Student: The nanobody covers a mostly helical patch on RNA polymerase sigma-70 factor from Bacteroidota. Here are the sequences, each numbered sequentially from its first residue.

Target: MIGYNQYSDQELTNLLKAGDREAFNEIYFRYSSLLYHYALNILQQEDECTDALQDVFVWLWVNQKKLNITCLKAYLMAAVKYKLTRVILASKKRAELLSRTYALKEMAVEEDSIEIKELKAAINDFVNNLPQRAKEIYQMSREQYLSNKEIASRLGITEKTVENQMTINLKKLKLHLGKMSFWSTFL

Starting nanobody: QVQLQESGGGLVQPGGSLRLSCAASGSISRIYLMGWYRQAPGKQREQVATITDLGSTNYADSVKGRFTISRDNAKNTVYLQMNSLKPEDTAVYYCNAEDMTRDGGSEESWGQGTQVTVSS

This is the structural model for those sequences.
């Protein structure tokens, strides 16, 4: 039986258009960590980064039947960047306004999302408990954004070995994250 | 609504070169992907080359090493430098762009096409 991790991005996109929840789950697992770290490099505000990812994946699920995406990775990267760019612009305008009108004292108390803290903690716990070689491959792929070819070259192993190890890592991460309340809806 | 205008097509001898340009205008939010496609008579439209707003490129095997795609993000313009042209490159060349809409979706636009003819 071929697992969903063996499908190409285009195959997953086509399956998602047909309402396939497992294709959606695979897209999420394939890209969520990469997108989260990309988002953090743009804006080091964990709650805003998680909100942006959520918005992107919720949009993708809700609009699945009318998807017109030629390059899934390029779209997802652009969608996250676009959401965060808007957040940055809104934040600058708010900060500028507050600095001009110091006397305004309406304080909004914003509590960090439990889901954001749980997600970050779960990912960190997962990575820290991976065997050393698996951890290296995961970090090169998801934290340094290296391709399987680049990882294989650096570690002196085959691209197939890198691909197989990432498949194992992501399957384990899916199980690890499946207990989180909000994200389990997308898994 | 993104509108695309191609230019630079024409008649050229085998081995010659052409440079295609495509300028985007209209209601542009953020064009994250631009590309060139071509359609020869009686054939299906095929991807020739694409380029992301981050500069990542992709080429059809039939044009690798001969064609170079580039873009000027500030001008929302994509270029296709076509060298070592062959009769089989004869086609109508179409510009394509995907724009990130304000609600987070993607909207595709096509140009009207420009004819490239490679013939002795």
């Amino acid at each position: 039986m071929i697992g969903y991790n063996q499908y190409s991005d285009q195959e997953l996109t086509n399956l998602l258009k047909a309402g396939d929840r497992e294709a959606f789950n695979e897209i999420y697992f394939r890209y969520s960590s990469l997108l989260y770290h990309y988002a953090l490099n743009i804006l080091q505000q964990e709650d805003e980064c998680t909100d942006a990812l959520q918005d992107v994946f919720v949009w993708l699920w809700v609009n699945q039947k009318k998807l017109n995406i030629t390059c899934l990775k390029a779209y997802l990267m652009a969608a996250v960047k676009y959401k965060l760019t808007r957040v940055i612009l809104a934040s600058k305008k708010r900060a500028e306004l507050l600095s001009r009108t110091y006397a305004l004292k309406e304080m909004a108390v914003e509590e960090d999302s439990i889901e954001i803290k749980e997600l970050k903690a779960a990912i960190n716990d997962f990575v820290n408990n991976l065997p050393q070689r698996a951890k290296e491959i995961y970090q090169m792929s998801r934290e340094q954004y290296l391709s399987n070819k680049e990882i294989a070259s650096r570690l002196g192993i085959t691209e197939k070995t890198v691909e197989n190890q990432m498949t194992i890592n992501l399957k384990k991460l899916k199980l690890h994250l499946g207990k989180m309340s909000f994200w389990s809806t997308f898994l | 609504q993104v509108q695309l205008q191609e230019s630079g097509g024409g008649l050229v001898q085998p081995g010659g070169s052409l440079r295609l340009s495509c300028a985007a205008s209209g209601s542009i939010s953020r064009i994250y992907l631009m590309g060139w496609y071509r359609q020869a008579p009686g054939k299906q439209r095929e991807q020739v080359a694409t380029i992301t707003d981050l500069g990542s490129t992709n080429y059809a095997d039939s044009v690798k090493g001969r064609f170079t795609i580039s873009r000027d993000n500030a001008k929302n313009t994509v270029y296709l430098q076509m060298n070592s042209l062959k009769p089989e490159d004869t086609a109508v060349y179409y510009c394509n762009a995907e724009d990130m809409t304000r609600d987070g979706g993607s909207e595709e636009s096509w140009g009207q096409g420009t004819q490239v003819t490679v013939s002795s």

What holds them together?

Tutor: The binder's Y32 in CDR1 rests on the target's A74, Y75 and A78. From CDR3, M100 lies against Y75, A78, A79 and Y82, while E98 hydrogen-bonds to T70. All structures and changes in binding here are computed predictions, not measurements. Each mutant is compared with the template, the best design so far.

Student: Take L54->Y/S56->E, in the binder's CDR2. L54 only grazes the target's Y38 and K81, and S56 has no lasting contact.

Tutor: The modelled interface improves, and this becomes the template. Y54 settles against the target's M77 and E56 forms a salt bridge with K73, though the binder's S106 leaves Y75. An aromatic ring suits methionine and an acid suits lysine, but this mutant cannot divide the credit.

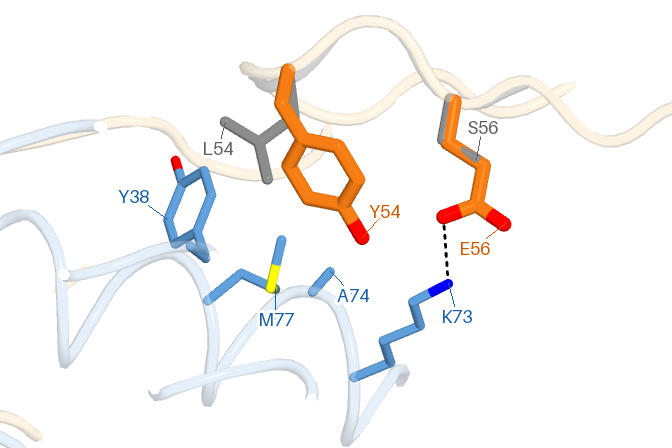
L54->Y/S56->E near Y38, K73, A74 and M77, with old side chains gray, new ones orange and target residues blue. Only one of the repeated predictions is pictured each time, with dashes for its possible hydrogen bonds; a bond that most other predictions lack is treated as absent in the text.

Student: What about E56->P, replacing the partner of the target's K73?

Tutor: The modelled interface deteriorates, so E56 stays. Proline merely brushes the target's Y145 and E150, while the binder's S106 returns to Y75. Losing the salt bridge probably hurts, and proline may also strain the loop.

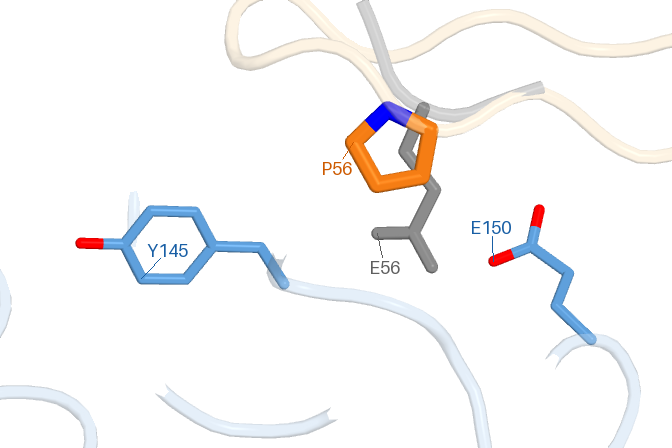
E56->P, with the target's Y145 and E150.

Student: In CDR3, R102 hardly reaches the target's Y82. What does R102->V do?

Tutor: The modelled interface is essentially unchanged, and the template keeps R102. Valine makes the same faint contact, suggesting that neither side chain contributes much.

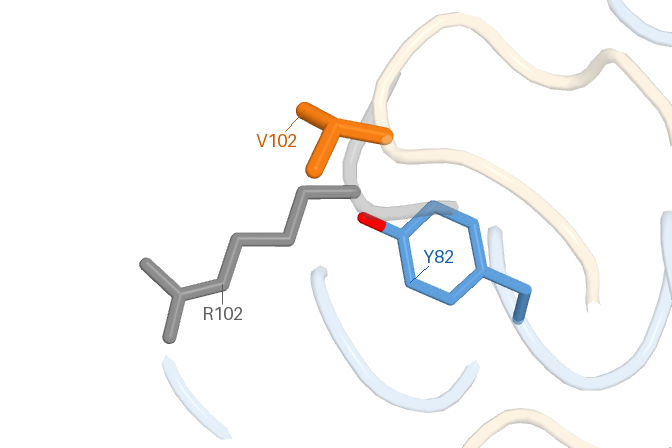
R102->V beside the target's Y82.

Student: And G105->F, in the same loop? The glycine just skims the target's W59 and Y75.

Tutor: With this mutation the modelled interface improves, and F105 joins the template. The pose shifts, and the ring lies against the target's W59, N63 and K66. It probably covers tryptophan surface and the hydrocarbon part of the lysine, which glycine cannot do.

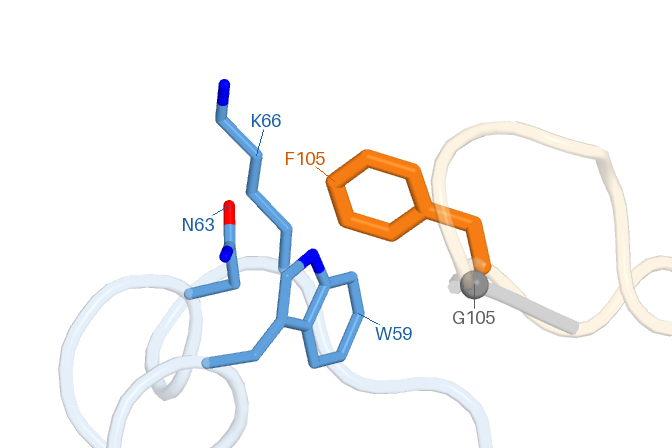
G105->F, with the target's W59, N63 and K66.

Student: Y54 sits against the target's M77. What happens on reverting it, Y54->L?

Tutor: The modelled interface deteriorates, and Y54 is retained. Leucine leans on the target's Y38 instead of M77, and the binder's S106 regains Y75. Since E56 is still present, the tyrosine evidently has value of its own, perhaps in how it fits M77.

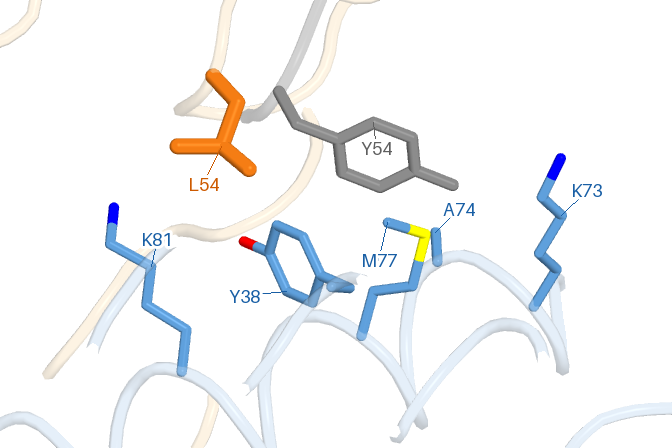
Y54->L among the target's Y38, K73, A74, M77 and K81.

Student: How does L33->V fare in CDR1? The leucine lightly touches the target's T70, C71 and A74.

Tutor: It leaves the modelled interface about level, so L33 remains. Valine nestles against C71, but exchanging one modest hydrophobic contact for another apparently gains little.

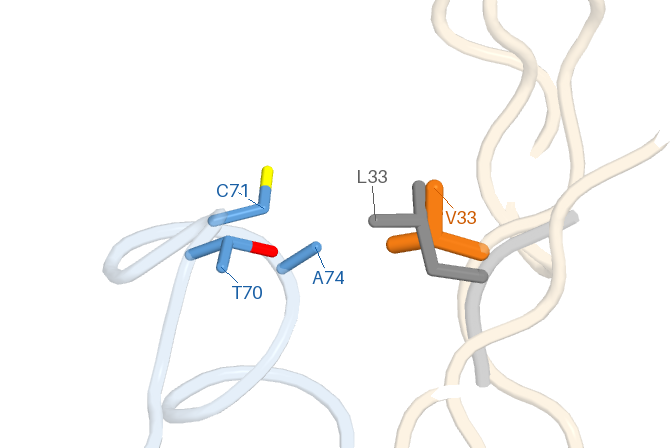
L33->V near the target's T70, C71 and A74.

Student: Suppose Y54->W puts a larger ring where tyrosine meets the target's M77.

Tutor: Then the modelled interface deteriorates, and the template keeps tyrosine. Tryptophan touches both M77 and A74, so the contacts alone don't explain the loss. Its bulk may fit less comfortably, or tyrosine's hydroxyl may matter.

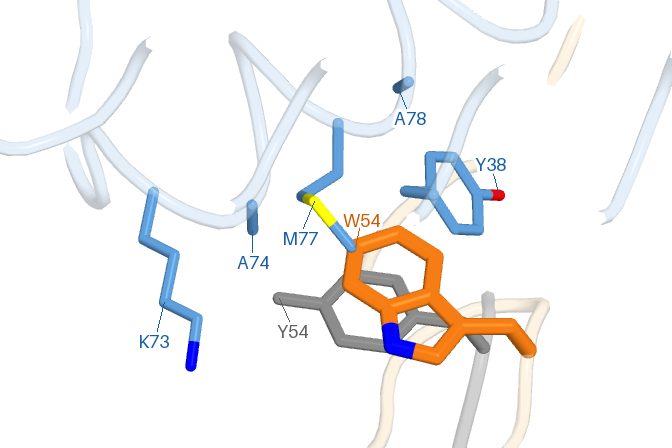
Y54->W, with the target's Y38, K73, A74, M77 and A78.

Student: And Y54->V, a small branched side chain in place of that ring on M77?

Tutor: Against the template, the modelled interface deteriorates, so Y54 holds. Like leucine, valine contacts the target's Y38 instead of M77. Taken together, these mutants suggest that the site favors tyrosine's particular shape and chemistry over general hydrophobicity.

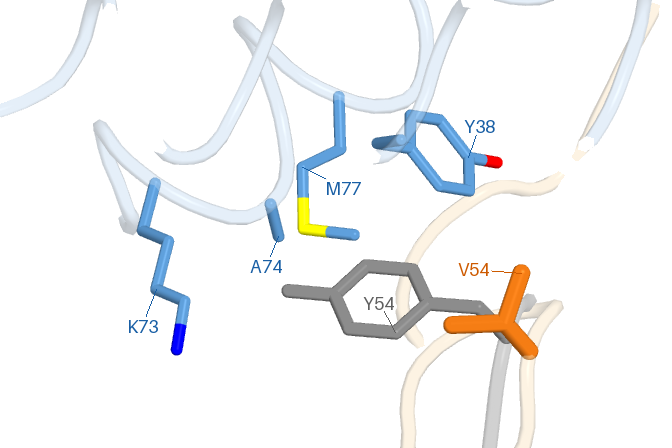
Y54->V, with the target's Y38, K73, A74 and M77.

Student: In CDR3, G104 hydrogen-bonds through its backbone to the target's Y75. What comes of G104->R?

Tutor: The modelled interface improves, and R104 is carried forward. The backbone bond survives, while arginine forms a salt bridge with the target's D55 and lies against W59 and Y82. The binder's D103 loses a backbone hydrogen bond to W59. Arginine probably more than compensates by pairing a charged tip with a long stem that can rest on aromatic rings.

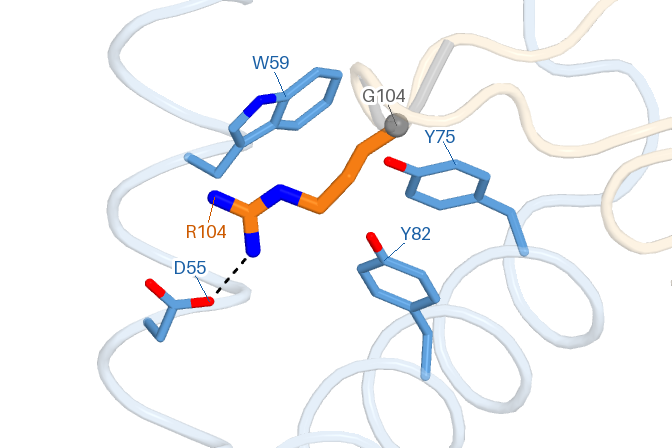
G104->R, with the target's D55, W59, Y75 and Y82.

Student: Consider Y32->L/E56->Q. The binder's Y32 covers the target's A74, Y75 and A78, and E56 pairs with K73.

Tutor: The modelled interface deteriorates sharply, and neither mutation is kept. The binder has no reliable predicted placement, so there are no new contacts to interpret. Leucine may cover the helix less well, and glutamine lacks the negative charge, but either or both could be responsible.

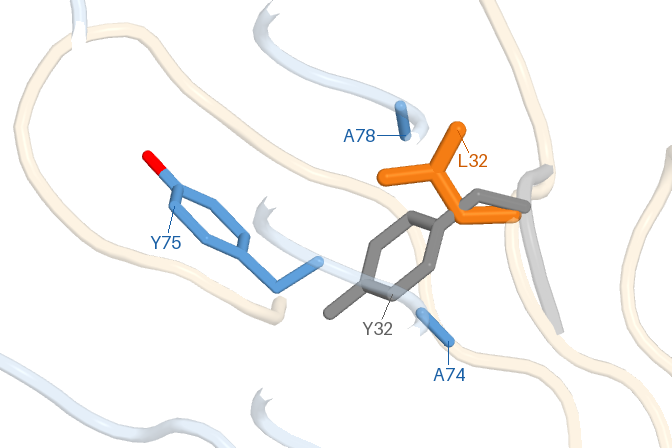
Y32->L, overlaid on the template's pose, with the target's A74, Y75 and A78.

Student: T52, in CDR2, has only a glancing contact with the target's A74. What about T52->I?

Tutor: Here the modelled interface deteriorates, so T52 stays. Isoleucine presses against A74 and M77, and the binder's D53 gains a salt bridge with the target's K81. Those additions don't account for the result. Possibly the larger, nonpolar side chain disturbs how the loop sits.

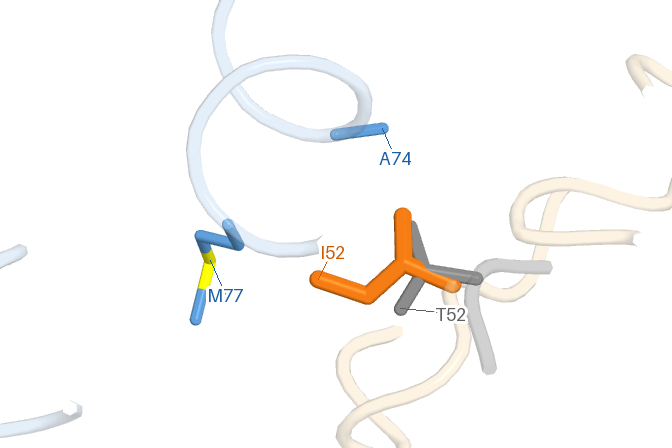
T52->I beside the target's A74 and M77.

Student: And T52->S, at that same light contact with A74?

Tutor: The modelled interface holds roughly steady, and the template is unchanged. Serine still grazes A74, though the binder's R104 slips off the target's Y82. A small hydroxyl-bearing residue seems sufficient here.

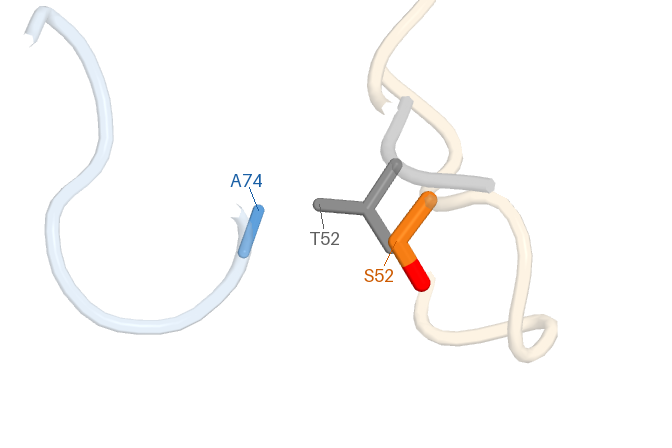
T52->S beside the target's A74.

Student: What does E56->G do, removing the side chain that pairs with the target's K73?

Tutor: A large deterioration of the modelled interface follows, so E56 is kept. No trustworthy pose emerges. As with proline, the missing salt bridge is a likely cause, although glycine may also loosen CDR2. The starting design has a pose with serine here, so charge may not be the whole story.

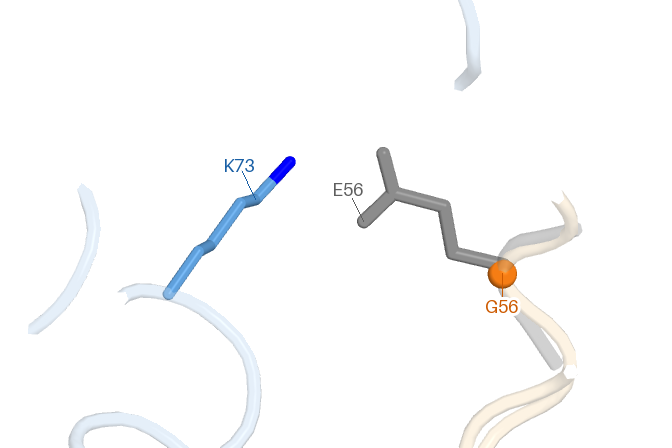
E56->G, overlaid on the template's pose, with the target's K73.

Student: Now R104->S/F105->G. R104 engages the target's D55, W59, Y75 and Y82, and F105 lies on W59, N63 and K66.

Tutor: The modelled interface deteriorates greatly, and the template retains both residues. S104 still contacts W59 and keeps the backbone bond to Y75, and the binder's D103 recovers its bond to W59. But the D55 salt bridge is gone, and G105 scarcely meets W59. Backbone bonds apparently cannot replace the large side chains, though their separate shares of this loss are unknown.

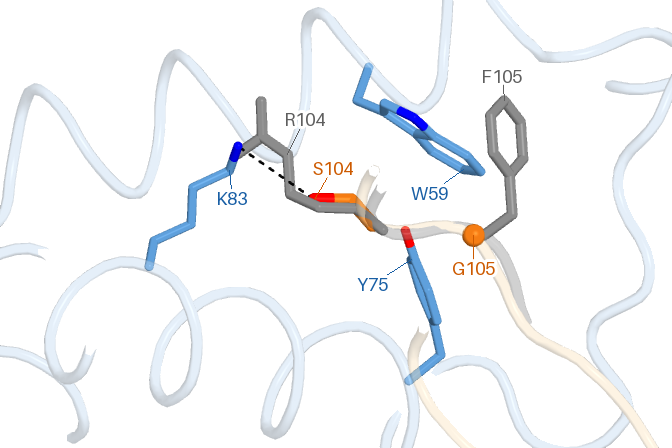
R104->S/F105->G, with the target's W59, Y75 and K83.

Student: What of R30->K/F105->L? In the template, CDR1's R30 rests on the target's Y82, and F105 on W59, N63 and K66.

Tutor: For this pair the modelled interface deteriorates, and neither is adopted. K30 leaves Y82 and only brushes the target's K81, a like charge. L105 keeps W59 and K66 but misses N63. Both mutations remove a flat group that lies against an aromatic ring, so either could contribute.

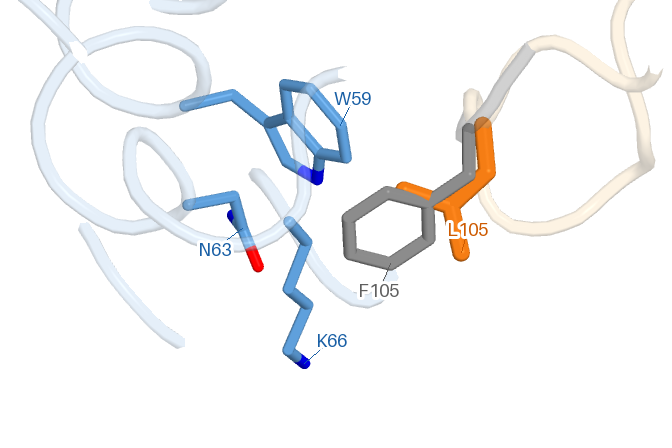
F105->L, with the target's W59, N63 and K66.

Student: Which design comes out best overall?

Tutor: The one carrying L54->Y/S56->E/G104->R/F105 in place of G105. Its modelled interface improves greatly over the start, and its pose is predicted with confidence, though real binding is unknown.

Final nanobody: QVQLQESGGGLVQPGGSLRLSCAASGSISRIYLMGWYRQAPGKQREQVATITDYGETNYADSVKGRFTISRDNAKNTVYLQMNSLKPEDTAVYYCNAEDMTRDRFSEESWGQGTQVTVSS

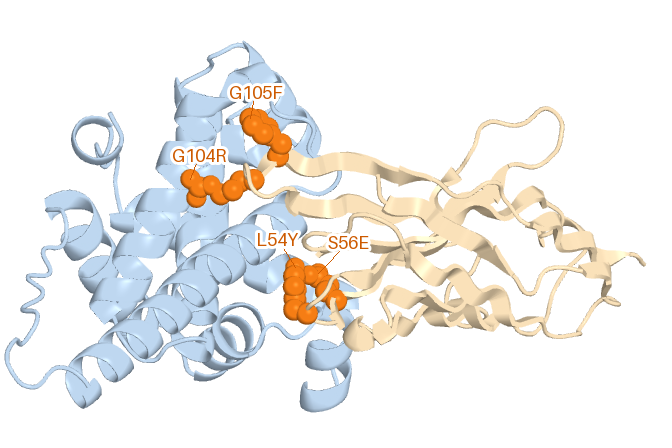
The final complex, with the target pale blue, the binder pale orange and the side chains that differ from the start as orange spheres.

Student: So what does this target want from a binder?

Tutor: The predictions favor close packing on its helices, supported by complementary charges. In CDR2, that means tyrosine at 54 against the target's M77 and glutamate at 56 for K73. In CDR3, it means arginine at 104 reaching D55 across the aromatic surface, and phenylalanine at 105 on W59, N63 and K66.

The best design also keeps the binder's Y32 and M100 around the target's Y75 and A78, E98 on T70, and R30 on Y82, although no mutant tests these individually. Binder positions 33 and 102 tolerate valine, and 52 tolerates serine.

The predictions argue against leucine, valine or tryptophan at 54, proline or glycine at 56, isoleucine at 52, and shrinking 104 and 105 together. They also disfavor the pairs Y32->L/E56->Q and R30->K/F105->L. Extra contacts alone are no guarantee: the favored side chains appear to match their patch of the target in both shape and charge.